Mutating a minibinder against PdxT

A leucine on a surface helix of the target lay between two helices of a 69-residue minibinder. That target was bacterial PdxT, the glutaminase subunit of pyridoxal 5'-phosphate synthase.

The target sequence: MAPKTIGILALQGDFEAHRKALERAGGRAVEVRTALELAGVDALVLPGGETTTMLKLLREEGLFEPLRQFGERRPIFGTCAGAILLASRVTHPQQESLGLMDIDVERNAYGRQLDSHVTHLEAEGGPLEAVFIRAPIIRRAGSEVRVLASYNGDPVWVEQGIHMAATFHPELTADARVHKLFLDKIK

The starting binder: QRSLSEELKELKEEFIKLIKENPDLDFQEALREFAKRNGDRLKPFHAFDIFDLVDEMRERYEELEAERQ

Each effect reported here rested on a computed assessment of a predicted interface, so neither structures nor outcomes were measured.

The leucine was target L36, and around it sat binder L31, F34 and L42 from helix 2, with I50 and V54 from helix 3. Nearby, binder F51 lay against target A39, Q69 and F70. Among the polar contacts, binder D26 paired with target R28, binder R32 with target E31 and E37, and binder Q28 and R58 hydrogen-bonded to the backbone of target G40. Every mutation was made in the binder and judged against the best design so far.

1. L31F, in helix 2, was predicted to be harmful. The phenylalanine kept the leucine's contact with target L36 and also reached target G40. However, binder F34 left L36, and binder R32 traded its salt bridge with target E31 for a backbone hydrogen bond and new packing. The larger ring may have unsettled its neighbours, and the starting design stayed.

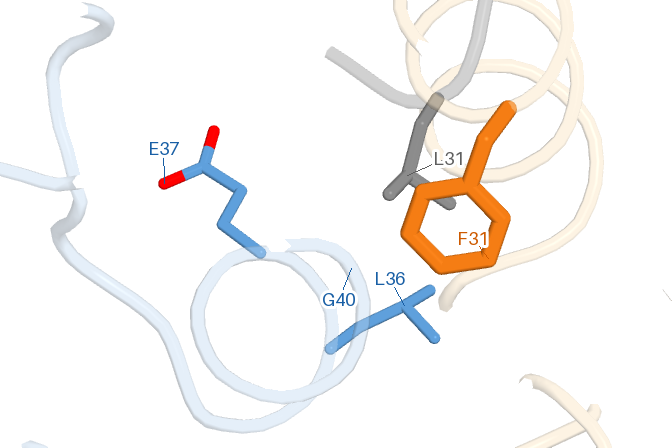
L31F is shown near target L36, E37 and G40, with the old side chain gray, the new one orange and the target's residues blue. These views use one predicted model apiece and draw its polar contacts as dashes; the discussion ignores those that don't recur across predictions.

2. L31K, at the same position, was predicted to be very harmful. Leucine had rested on target L36, whereas the lysine mutant could not be placed reliably on the target. A charge was probably costly in this hydrophobic spot, so leucine remained.

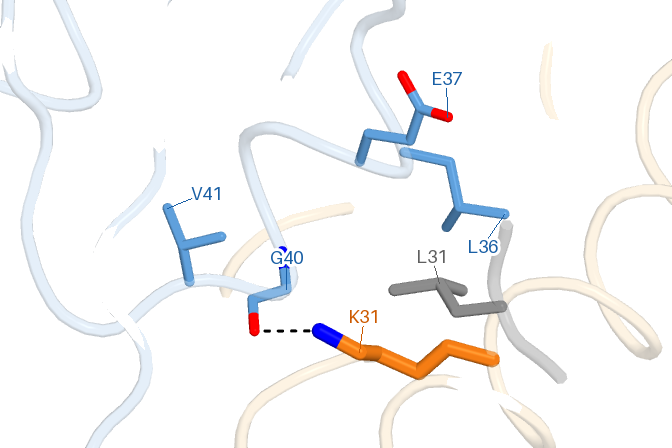
L31K is shown with target L36, E37, G40 and V41.

3. For D55V, in helix 3, the prediction was a strongly helpful effect. The aspartate had only grazed target R74, and the valine only grazed target A39, so direct contacts explained little. Elsewhere, binder F27, A35 and A47 gained contacts with target G40, L36 and G62, respectively, while binder R32 lost its salt bridge with target E31 and binder F34 left L36. Removing a charge beside the hydrophobic face perhaps let the binder settle differently. This became the best design so far.

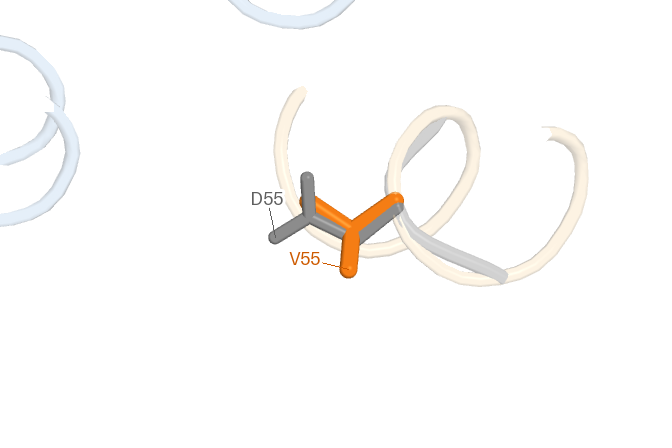
D55V is shown with the old binder laid onto the new pose and no target residue near enough to draw.

4. A47P and F48I, made together in helix 3, were predicted to be helpful. Proline kept the alanine's contact with target G62. Isoleucine lay against target E65 and P66, where phenylalanine had merely brushed P66, and binder I50 lost contact with target A35. Proline can suit the first turn of a helix, and isoleucine may have fitted more closely, but neither was tested alone. Both were carried forward with V55.

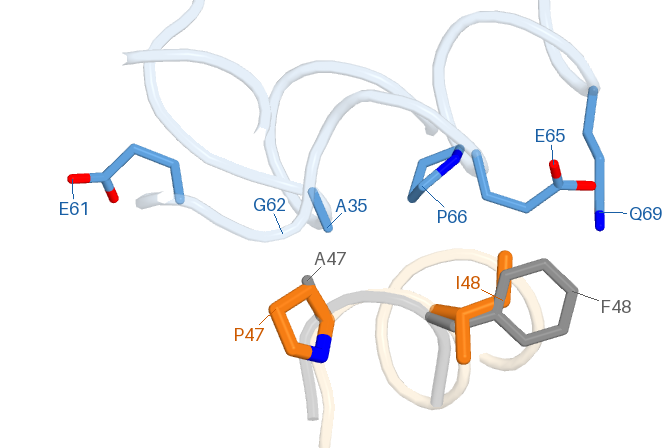
A47P and F48I are shown with target residues including G62, E65 and P66.

5. M57L, further along helix 3, came out as harmless in the prediction. Neither side chain made a consistent contact with the target, which probably explained why this hydrophobic exchange mattered so little. It was not kept.

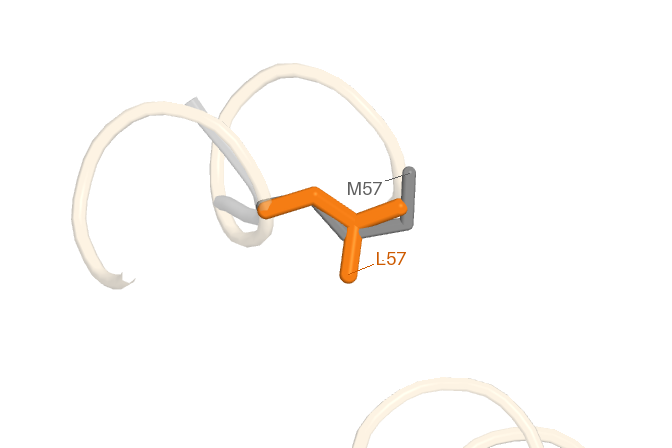
M57L is shown with no target residue close enough to draw.

6. I48T was predicted to be neutral. The smaller, more polar threonine gave up the isoleucine's packing against target E65 and P66 and only skimmed P66. That packing therefore seemed dispensable, although I48 stayed in the design.

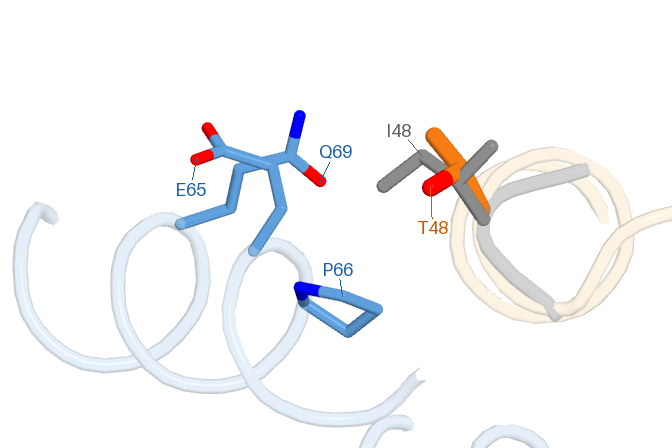
I48T is shown beside target E65, P66 and Q69.

7. The charge reversal R58E, in helix 3, had a harmful predicted effect. Arginine had hydrogen-bonded to the backbone of target G40 and V41 and formed a salt bridge with target D42, despite lying against the positive target R74. Glutamate paired with R74 instead, but faced the negative D42 and could not donate those hydrogen bonds. The new pairing apparently did not repay the losses, and arginine was retained.

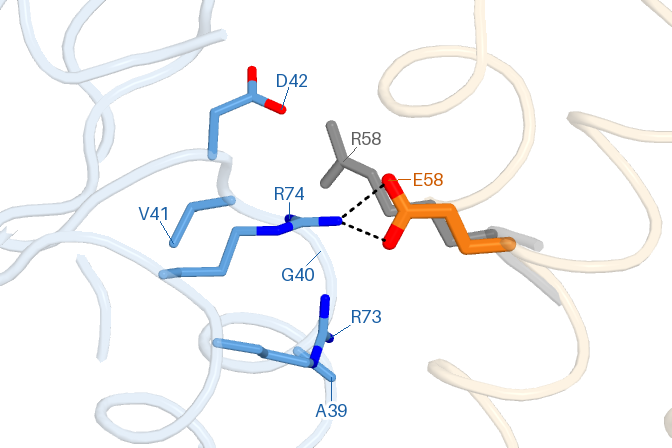
R58E is shown with target residues including G40, V41, D42 and R74.

8. E67A, near the binder's C-terminus, was predicted to be harmless. Neither glutamate nor alanine engaged the target steadily, and both are comfortable in a helix. With nothing gained, the mutation was dropped.

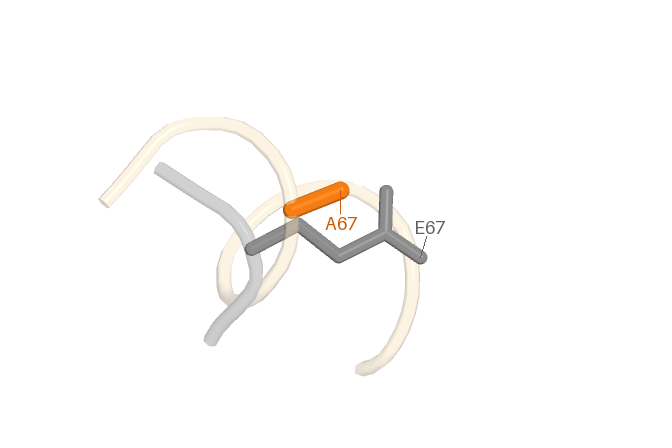
E67A is shown without target residues, none being close enough.

9. The prediction for I50M, in helix 3, was severely harmful. Both side chains touched target L36, so the contacts alone did not explain the drop. Possibly the compact, branched isoleucine filled this space in a way that the longer, more flexible methionine could not. Isoleucine stayed.

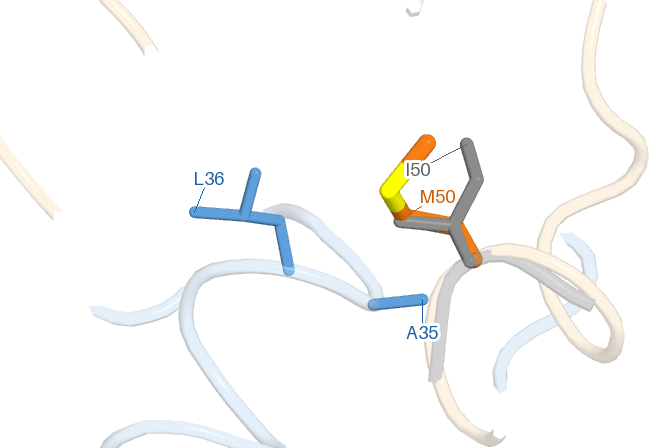
I50M is shown next to target A35 and L36.

10. P47A and V55D together restored two starting residues and were predicted to be very harmful. The binder shifted, with alanine meeting target P66 instead of G62 and aspartate finding no steady partner. Several starting contacts returned, including the salt bridge from binder R32 to target E31, while binder F27, A35 and I48 lost their packing against target G40, L36 and P66, respectively. Mutant 3 suggested that losing valine mattered, but this pair could not separate the two effects. P47 and V55 remained.

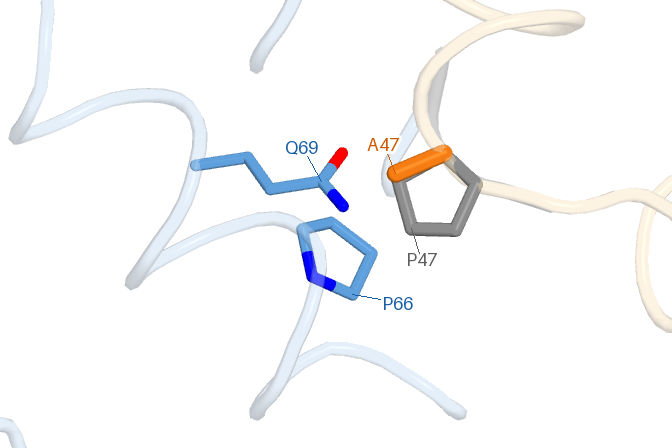
P47A is shown near target P66 and Q69, with the old binder laid onto the new pose.

11. D26E, in the loop before helix 2, came with I48M, and the pair was predicted to be harmless. Glutamate preserved the salt bridge with target R28 and also touched target P3. Methionine added target Q69 to the contacts with E65 and P66, while binder Q28 stopped packing against R28. The longer reach brought no net benefit, and neither mutation was kept.

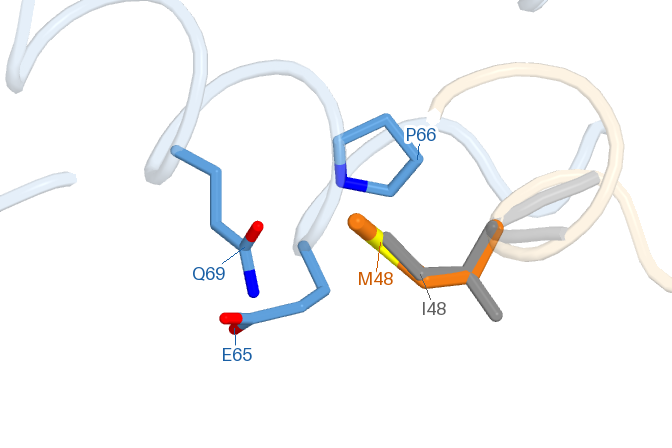
I48M is shown with target E65, P66 and Q69.

12. A35I, in helix 2, was predicted to do substantial harm. Alanine already lay against target L36, and isoleucine found no additional partner. There was probably little room for a bulkier side chain, and isoleucine also favors helices less than alanine does. Alanine was retained.

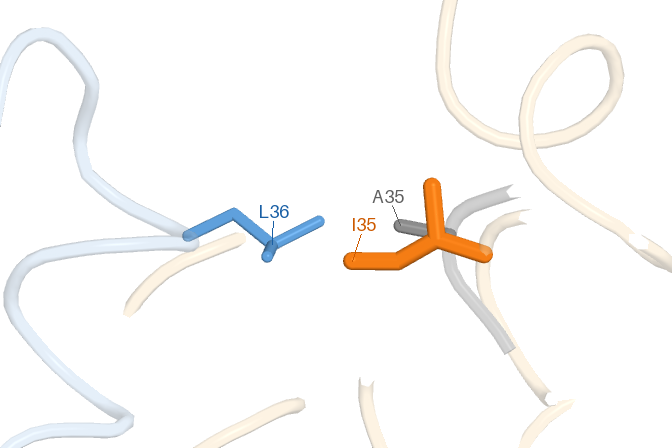
A35I is shown beside target L36.

13. With I48Y, the predicted effect was neutral. Tyrosine covered target E65 and P66 as isoleucine had, while binder I50 regained target A35 and binder Q28 lost its contact with target R28. Position 48 seemed to accept quite different shapes, so aromatic bulk alone was unlikely to have been a liability of the original phenylalanine. The design kept I48.

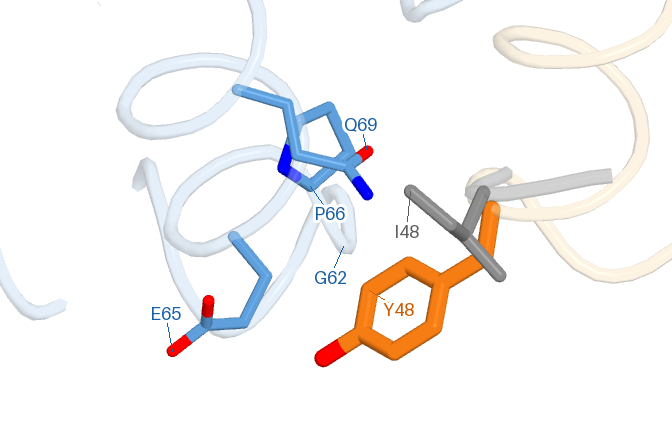
I48Y is shown among target G62, E65, P66 and Q69.

14. Shortening an acidic side chain in helix 3, E62D, was predicted to be harmless. Glutamate had only just reached target R74, and aspartate made no lasting contact. So marginal an interaction apparently contributed little, and the mutation was not adopted.

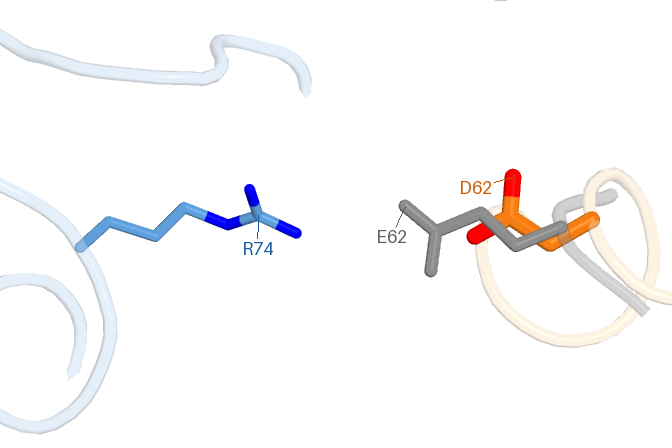
E62D is shown with target R74.

15. F51Y, in helix 3, made no appreciable difference in the prediction. Either ring nestled against target L38, A39, P66 and F70, and tyrosine added a hydrogen bond to the backbone of F70. That bond may only have offset the cost of taking the hydroxyl out of water. Phenylalanine stayed.

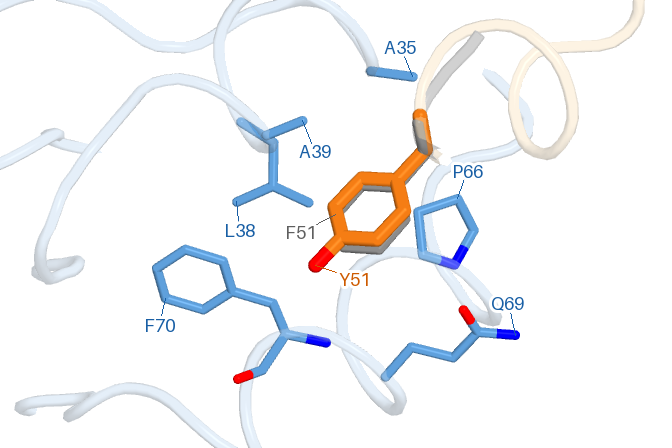
F51Y is shown with target residues including L38, A39, P66 and F70.

16. L31F combined with P47R was predicted to be highly harmful. Leucine and proline had contacted target L36 and G62, respectively, but the mutant gave no trustworthy arrangement from which to read new contacts. L31F alone had done less harm, in the starting design, so arginine may have added to the damage, though the backgrounds differed. Neither mutation was kept.

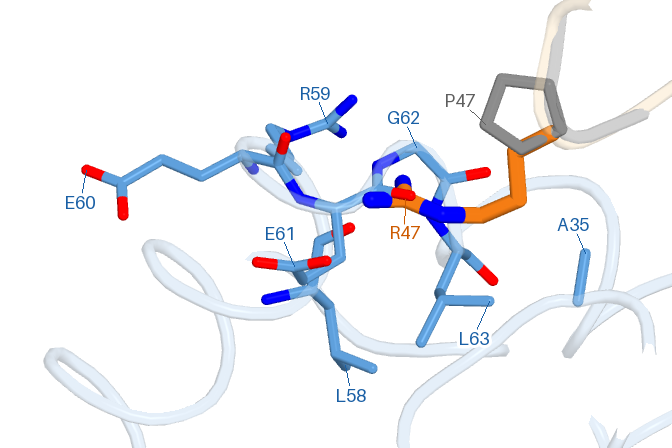
P47R is shown near target residues including E61, G62 and L63, with the mutant laid onto the earlier design's pose.

The best design overall was mutant 4, carrying A47P, F48I and D55V. It was predicted to be far better than the start, and its interface was modelled with confidence.

Its sequence: QRSLSEELKELKEEFIKLIKENPDLDFQEALREFAKRNGDRLKPFHPIDIFDLVVEMRERYEELEAERQ

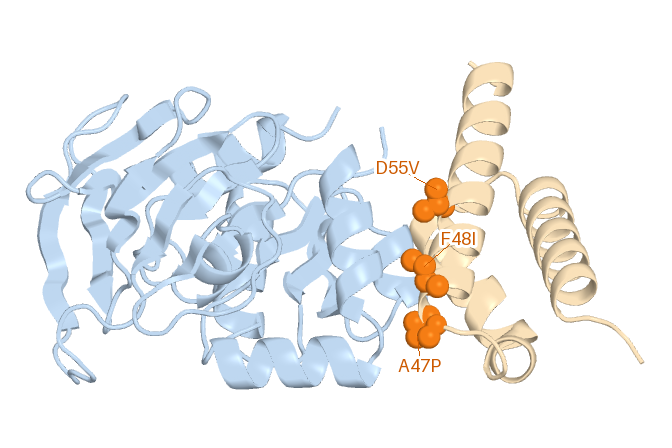
The whole final complex is shown with the target pale blue, the binder pale orange and the side chains that differ from the start as orange spheres.

The predictions favored a closely fitted hydrophobic surround for target L36, made of binder L31, a small A35, a branched I50 and the untested V54. Beside it they accepted phenylalanine or tyrosine at binder position 51, and preferred arginine to glutamate at 58, facing target D42 and the backbone of G40 and V41. They strongly favored valine over aspartate at binder position 55, and favored proline at 47 when introduced with isoleucine at 48. Position 48 itself was permissive, and either acidic residue at binder position 26 paired with target R28. The changes they argued against were added bulk or charge at binder position 31, bulk at 35, methionine at 50, and a negative charge at 55 or 58.